Designing a minibinder against a thioredoxin family protein

A phenylalanine on a helix of the target stands at the centre of this site, with other nonpolar residues and several lysines around it. The target is a thioredoxin family protein from unclassified Verrucomicrobiae, possibly a single domain of it, and the binder is an 89-residue minibinder. All structures and effects described here are computed predictions about the interface, not measurements.

Target sequence: MKSLFLRTFSLLLAIGAYASLHAKDEDIDWLEPGDAFPSFEAKDQHEQDFPMPEDTQFVFVTFDMGTGKRANAFFAEKGADWLPEKNAVFLSNIYGMPGIARTFAMPKMRRYPHRIMLADEKGLLDNYPNEKGKVTVFALNADGKISKIAFWDPKAGEPPLLK

Starting binder sequence: MSEEEIKEARRKFKEEMLEIGKKYLPKLNDLILKAYYYILSLLDADDFDPDDVEFYLDEMMDYLGLSDEEREFIKELTEVFKKNFKGDE

Structure prediction before any mutation:
């Protein structure tokens, strides 16, 4: 089966069909509603263990440095408590970030008021749906299964799904 | 920007980067020097994205402990970047 992206949100209508044609991804079993959200060991930007809280309802995921910067600006403006008050986690994929980029970005990440879960292992997030320049937003049921997936541009406004 | 405009902007920015480098390279710390060469490599990459260059320019300017010469260098690079890729000022 080719990748099947079930995108039910109005934000996704204009790009839904296009997103299903990710050229590198014909054989990938993309995460979709109904799947359990994956668990893995992670640390935050302070090198502290950051297991996903069991009551997590939303996961924001970034896959590139530019989108990560925009998401961090949004979360930093909201302050340290906004993500946990929403039962939300910000997961940033930093695997493949060049060493020079890490040298600049890691101290900056430590200065943000909010906590960042860092993914830094090859392939760990390869089956996460994503769109260039956008944050992937997962909504989770109480049992940890994905209920909805949306794509969010932090410059365009408030994140979807949180209502 | 069209593909042709991006290709011309890459060429012009690279020339301007090299010229600015002649003034500053002996004065730069190792990290800023490495960033300069890394940006040059991005300009030749098949998957070039001006947002990546902008990212590094911004990160360098935010870096704590820059000398005055390093700040001037990054400001000059940022000015020529905006001229070639932003188009308005």
């Amino acid at each position: 089966m080719k990748s099947l992206f079930l995108r039910t949100f109005s934000l996704l209508l204009a790009i839904g069909a296009y997103a299903s044609l990710h050229a590198k991804d014909e054989d990938i079993d993309w995460l979709e509603p109904g799947d359990a959200f994956p668990s893995f060991e992670a640390k935050d930007q302070h090198e502290q263990d950051f297991p996903m809280p069991e009551d997590t309802q939303f996961v924001f995921v970034t896959f590139d440095m530019g989108t990560g910067k925009r998401a961090n600006a949004f979360f930093a403006e909201k302050g340290a408590d906004w993500l946990p008050e929403k039962n939300a986690v910000f997961l940033s994929n930093i695997y493949g970030m060049p060493g020079i980029a890490r040298t600049f970005a890691m101290p900056k990440m430590r200065r943000y008021p909010h906590r960042i879960m860092l993914a830094d292992e090859k392939g760990l997030l390869d089956n996460y749906p994503n769109e260039k320049g956008k944050v992937t937003v997962f909504a989770l049921n109480a049992d940890g299964k994905i209920s909805k997936i949306a794509f969010w541009d932090p410059k365009a406004g408030e994140p979807p799904l949180l209502k | 920007m069209s593909e042709e405009e991006i290709k011309e902007a890459r060429r012009k920015f690279k020339e301007e980067m090299l010229e600015i480098g002649k003034k500053y390279l002996p004065k730069l710390n190792d990290l800023i020097l490495k960033a300069y060469y890394y940006i040059l490599s991005l300009l030749d990459a098949d998957d070039f994205d001006p947002d990546d260059v902008e990212f590094y320019l911004d990160e360098m300017m935010d870096y704590l402990g820059l000398s005055d010469e390093e700040r001037e260098f990054i400001k000059e690079l940022t000015e020529v970047f905006k001229k070639n890729f932003k188009g308005d000022e």

That phenylalanine is the target's Phe104, which the binder initially surrounds with Leu31, Ile32, Ala35, Glu59, Met60 and Tyr63. Every mutation is in the binder, and each variant is built from and compared with the best design so far.

What happens on changing aspartate 52 to asparagine and phenylalanine 55 to glycine?

Prediction: The modelled interaction gets much weaker, with no reliable pose. Both positions are in the binder's third helix, where Asp52 has no steady target contact and Phe55 rests against the target's Met65. Glycine removes that ring and tends to destabilize helices, making it the likelier cause.

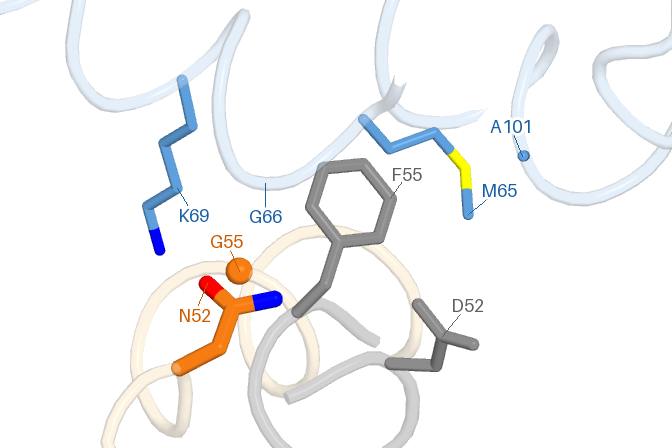
Phenylalanine 55 to glycine and aspartate 52 to asparagine, overlaid on the earlier pose, with old side chains gray, new ones orange and the target's Met65, Gly66, Lys69 and Ala101 blue. Each close-up shows one of several predicted models, with close polar atoms joined by dashes; only those that persist from model to model count as bonds in the text.

What about leucine 31 to valine with methionine 60 to glutamate?

Prediction: Predicted affinity is lower, and the binder's placement is uncertain. Leu31, in the second helix, touches the target's Thr103 and Phe104, while Met60 meets Phe104 from the third. A shorter side chain and a new charge could each spoil this nonpolar enclosure.

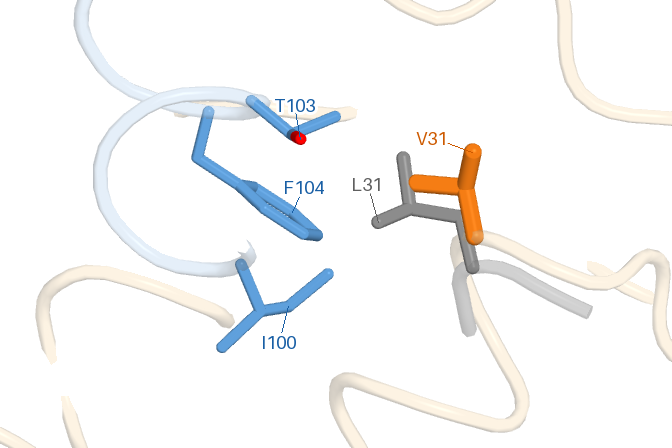
Leucine 31 to valine beside the target's Ile100, Thr103 and Phe104.

How does the binder fare with aspartate 49 to asparagine and tyrosine 56 to lysine?

Prediction: Predicted binding is far weaker, with no dependable pose. Asp49, in a loop, forms a salt bridge with the target's Lys132, which neutral asparagine cannot. Tyr56 lies against the target's Ala101, and lysine would put a positive charge on that nonpolar spot.

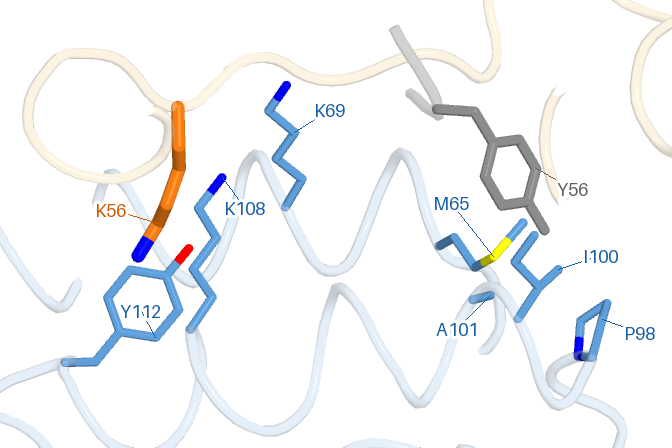
Tyrosine 56 to lysine, overlaid on the earlier pose near the target's Met65, Ile100 and Ala101.

What follows from alanine 35 to glutamate and leucine 64 to phenylalanine?

Prediction: The pair is predicted to weaken binding greatly, and the model cannot place the binder confidently. Ala35 sits against the target's Phe104, probably leaving little room for a charged side chain. Leu64, in a loop, only grazes the target's Arg111.

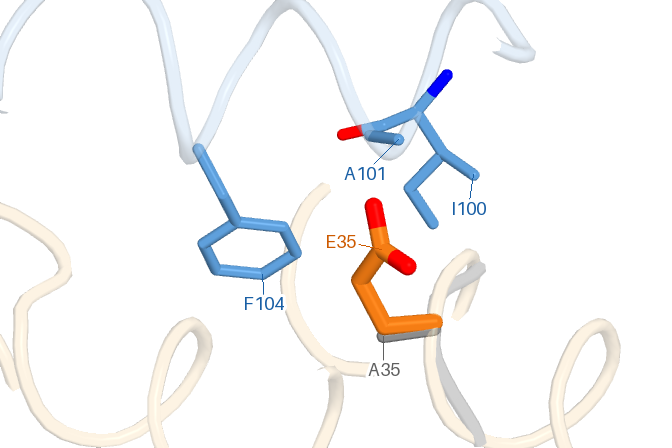
Alanine 35 to glutamate, overlaid on the earlier pose by the target's Ile100, Ala101 and Phe104.

What is the effect of phenylalanine 55 to isoleucine plus glutamate 59 to histidine?

Prediction: Predicted affinity is much lower, and the pose is doubtful. Glu59 lies against the target's Phe104 and forms a salt bridge with Lys108, but histidine lacks the necessary negative charge. Isoleucine may also cover the target's Met65 less well than a ring.

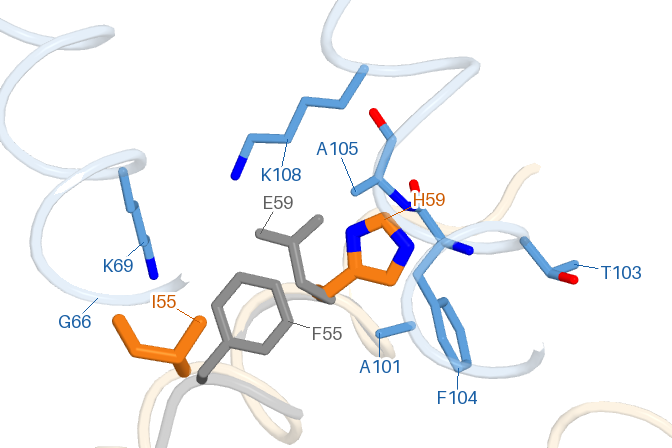
Glutamate 59 to histidine and phenylalanine 55 to isoleucine, overlaid on the earlier pose near the target's Lys69, Phe104 and Lys108.

And isoleucine 32 to leucine with methionine 60 to tryptophan?

Prediction: The modelled interaction gets far weaker, without a trustworthy pose. Both original residues touch the target's Phe104. The replacements remain hydrophobic, so shape may be the difficulty, particularly where rigid tryptophan replaces flexible methionine.

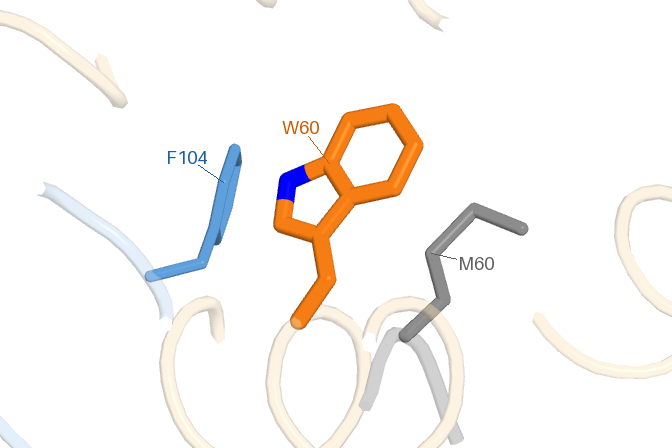
Methionine 60 to tryptophan beside the target's Phe104.

What comes of leucine 31 to isoleucine and lysine 34 to tyrosine?

Prediction: Predicted binding is weaker, and no pose is convincing. Isoleucine branches nearer the backbone than leucine, which may alter the fit against the target's Thr103 and Phe104. Lys34 only brushes the target's Ile100, and the tyrosine's role is unclear.

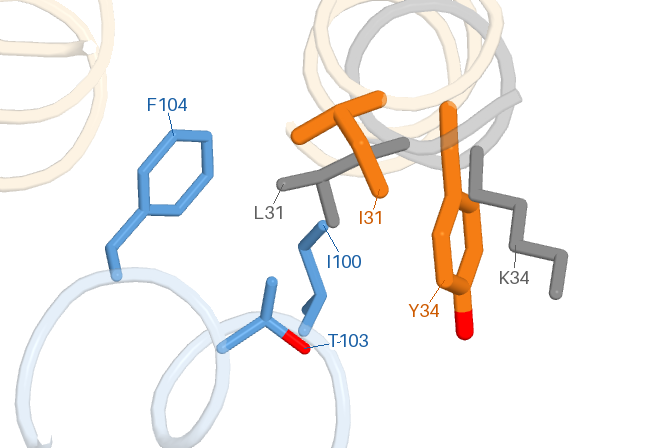
Leucine 31 to isoleucine and lysine 34 to tyrosine near the target's Ile100, Thr103 and Phe104.

What if the mutations are alanine 35 to asparagine and tyrosine 63 to asparagine?

Prediction: Predicted affinity drops sharply, and the arrangement is uncertain. Ala35 and the loop residue Tyr63 both contact the target's Phe104. Polar amides are probably poor substitutes for a methyl group and a ring here.

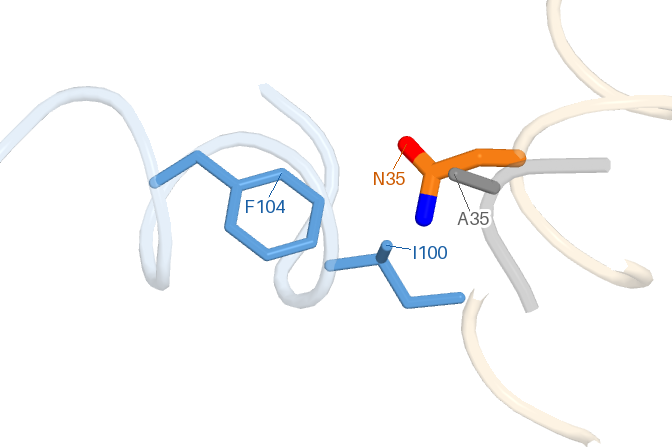
Alanine 35 to asparagine near the target's Ile100 and Phe104.

How about leucine 31 to phenylalanine with aspartate 58 to valine?

Prediction: This variant is predicted to weaken binding substantially and has no reliable pose. Valine cannot keep Asp58's salt bridge with the target's Lys69, and phenylalanine may not fit Leu31's place beside Phe104.

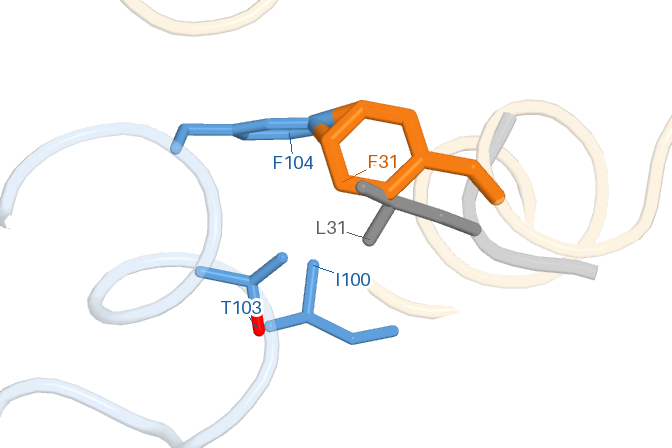
Leucine 31 to phenylalanine by the target's Ile100, Thr103 and Phe104.

What do phenylalanine 55 to tryptophan and lysine 75 to glutamate do?

Prediction: The modelled interaction gets much stronger. Where Phe55 touched only the target's Met65, Trp55 also reaches Ala101 and Ala105. It adds a hydrogen bond to the backbone of Met65, something its ring NH allows and phenylalanine cannot offer. Position 75, in the fourth helix, has no steady target contact before or after, so tryptophan is the likelier source of the gain, though neither mutation is tested alone. Both are carried forward in the new best design so far.

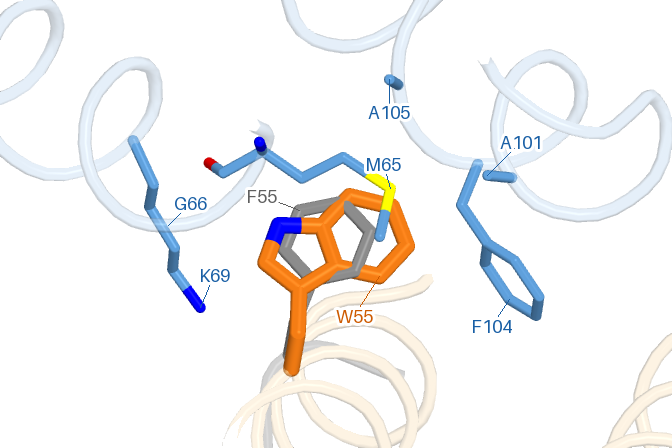
Phenylalanine 55 to tryptophan among the target's Met65, Ala101, Phe104 and Ala105.

From this design, what happens with leucine 31 to methionine and tryptophan 55 to leucine?

Prediction: Predicted binding is much weaker, and the binder's position is in doubt. Leucine has neither the breadth of Trp55 nor a side-chain donor for the backbone of the target's Met65. Methionine may also disturb the fit at Thr103 and Phe104.

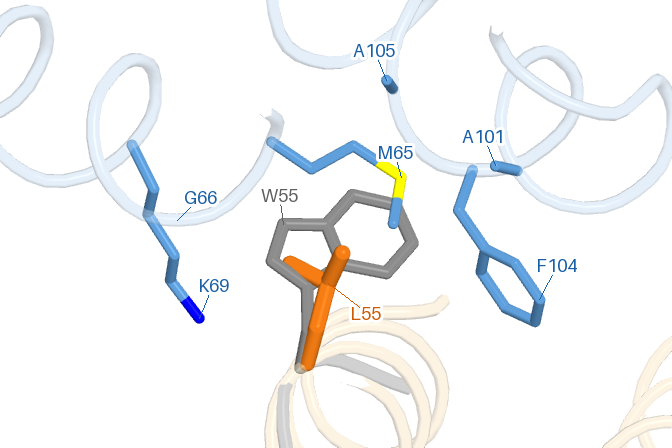
Tryptophan 55 to leucine, overlaid on the earlier pose near the target's Met65, Ala101 and Ala105.

What results from leucine 31 to glutamate and tyrosine 56 to leucine?

Prediction: Predicted affinity is far lower. Glu31 keeps contact with the target's Thr103 but loses Phe104. Tyr56 lies against the target's Met65, Ile100 and Ala101 in the best design so far, whereas Leu56 merely skims Ala101 and Phe104. The binder's Glu59 also loses Phe104, while its Lys34 gains Ile100. Reduced nonpolar contact plausibly explains the result.

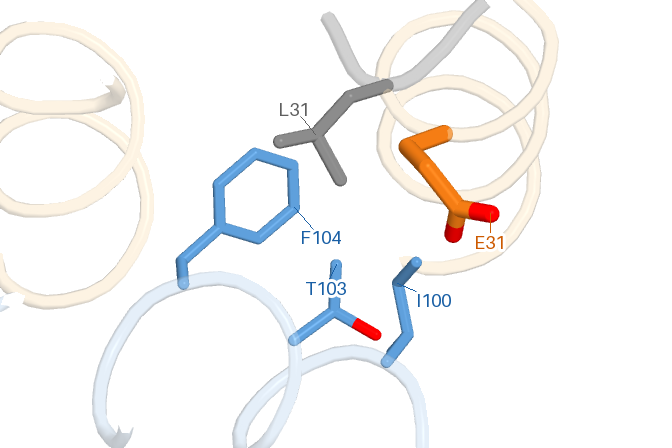
Leucine 31 to glutamate beside the target's Ile100, Thr103 and Phe104.

What about leucine 31 to phenylalanine together with leucine 64 to isoleucine?

Prediction: The modelled interaction gets considerably weaker. Despite its greater size, Phe31 touches the target's Thr103 but no longer Phe104, suggesting that shape matters as well as hydrophobicity. Ile64 loses the faint contact with the target's Arg111.

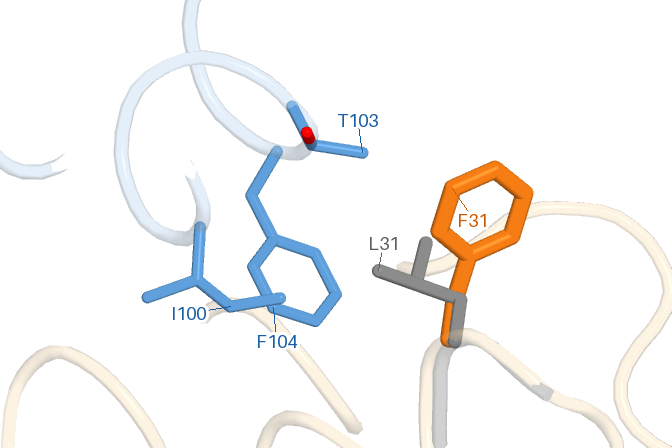
Leucine 31 to phenylalanine near the target's Ile100, Thr103 and Phe104.

How do tyrosine 56 to valine and glutamate 59 to aspartate play out?

Prediction: They are predicted to weaken binding markedly, leaving the pose unresolved. In the best design so far, Glu59 bridges the target's Lys69 and Lys108 and touches Phe104. Aspartate keeps the charge but may fall short, and valine probably cannot span the nonpolar patch under Tyr56.

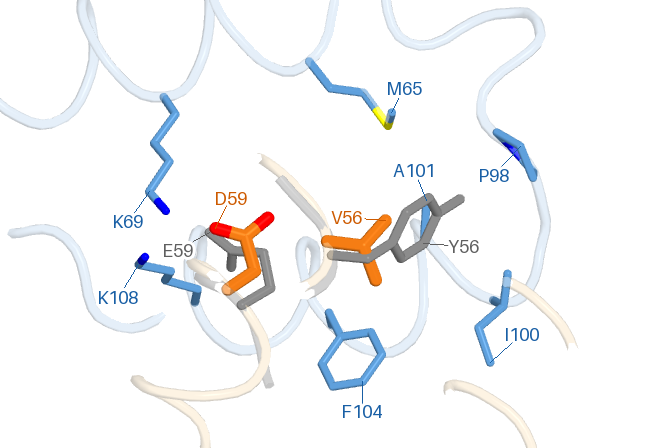
Glutamate 59 to aspartate and tyrosine 56 to valine, overlaid on the earlier pose near the target's Lys69, Ile100, Phe104 and Lys108.

What is the result of leucine 31 to tryptophan and tyrosine 38 to leucine?

Prediction: Predicted binding is far weaker, with no credible pose. Tryptophan may fit poorly beside the target's Thr103 and Phe104. Leucine removes the Tyr38 ring, which rests on the target's Pro98 and Ile100 from the binder's second helix.

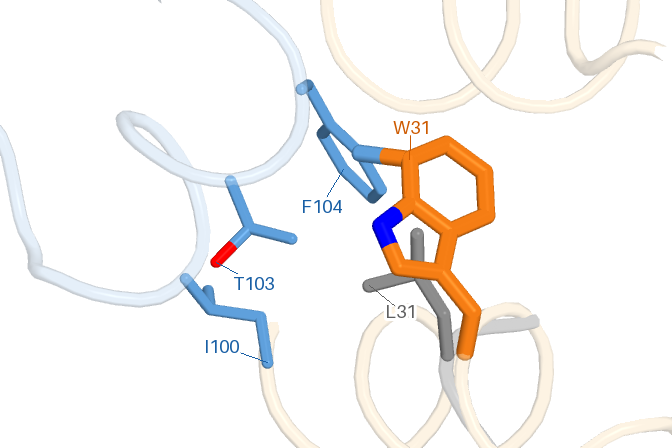
Leucine 31 to tryptophan by the target's Ile100, Thr103 and Phe104.

What happens with aspartate 58 to glutamate and aspartate 62 to glutamate?

Prediction: Predicted affinity is higher. Both third-helix positions keep their charge and lengthen by one carbon. Glu58 retains the salt bridge with the target's Lys69, while Glu62 now pairs with Lys69 as well as Lys108. The binder's Asp51 also gains a salt bridge with the target's Lys132. Extra reach and glutamate's greater preference for helices may both help. The pair is kept, giving a new best design so far.

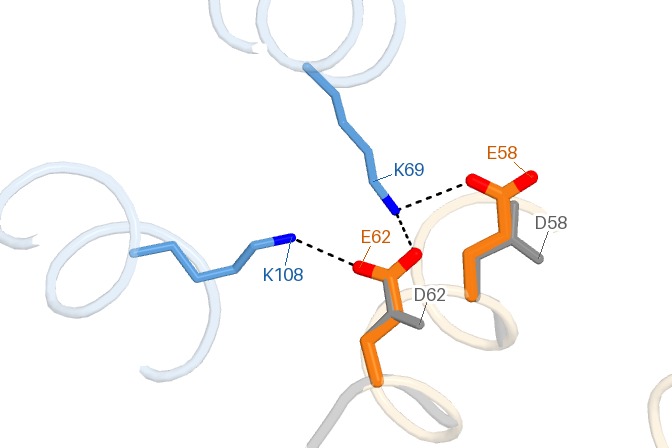
Aspartate 58 to glutamate and aspartate 62 to glutamate by the target's Lys69 and Lys108, with the old binder overlaid on the new pose.

What follows from leucine 31 to methionine with glutamate 59 to lysine?

Prediction: The modelled interaction gets much weaker, and the pose is unreliable. Lysine reverses the charge that pairs with the target's Lys69 and Lys108, probably turning attraction into repulsion. Methionine's effect beside Phe104 cannot be separated from this.

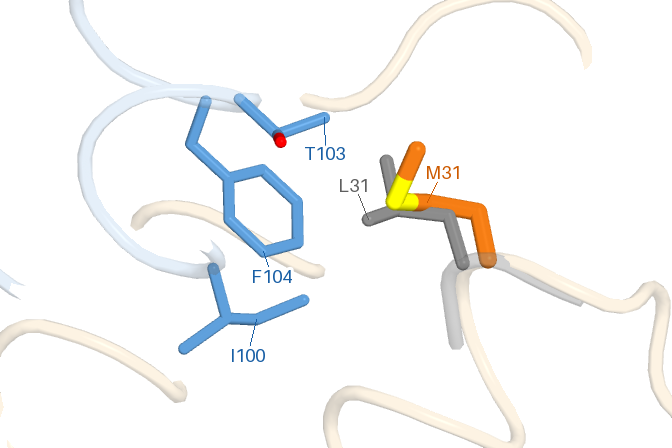
Leucine 31 to methionine, overlaid on the earlier pose near the target's Ile100, Thr103 and Phe104.

And arginine 10 to glutamine with tyrosine 38 to phenylalanine?

Prediction: Predicted binding is about the same. Position 10, in the first helix, has no steady target contact either way. Phe38 rests on the target's Pro98 and Ile100 as Tyr38 does, suggesting the hydroxyl is dispensable. The binder's Trp55 loses a contact with the target's Phe104, and neither mutation is kept.

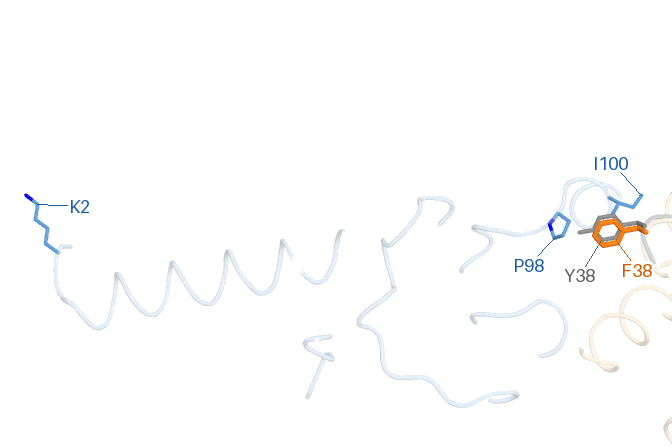
Tyrosine 38 to phenylalanine with the target's Lys2, Pro98 and Ile100.

The best design overall carries phenylalanine 55 to tryptophan, aspartate 58 to glutamate, aspartate 62 to glutamate and lysine 75 to glutamate. Its predicted binding is much stronger than the starting design's, and its interface is modelled with confidence.

Final binder sequence: MSEEEIKEARRKFKEEMLEIGKKYLPKLNDLILKAYYYILSLLDADDFDPDDVEWYLEEMMEYLGLSDEEREFIEELTEVFKKNFKGDE

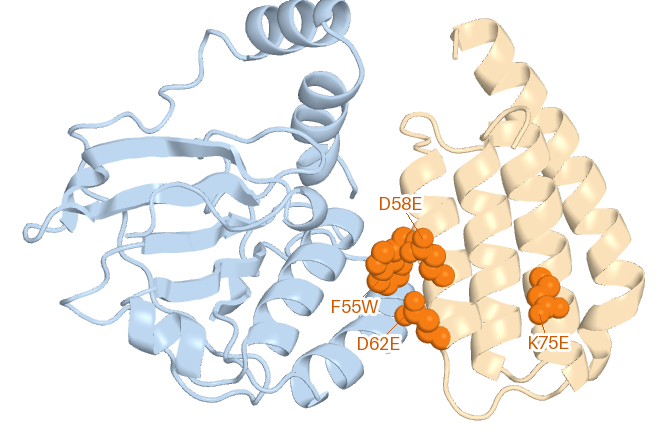
The final complex, with the target pale blue, the binder pale orange and side chains that differ from the start as orange spheres.

What does this target want from a binder? Because the mutations come in pairs, preferences at single positions are inferences. The predictions favor enclosing the target's Phe104 with the binder's Leu31, small Ala35, Met60 and Tyr63. They also favor rings on the neighbouring surface: tryptophan at binder position 55 for the target's Met65, Ala101 and Ala105, tyrosine at 56 for Ile100 and Ala101, and tyrosine or phenylalanine at 38 for Pro98 and Ile100.

Around this core, they favor acids facing the target's lysines, with the binder's Glu58, Glu59 and Glu62 toward Lys69 and Lys108, and its Asp49 and Asp51 toward Lys132. They argue against replacing Leu31, putting polar groups at 35 or 63, adding charge or bulk at 60, trading the rings for smaller side chains, and shortening Glu59 or removing the acidic charges.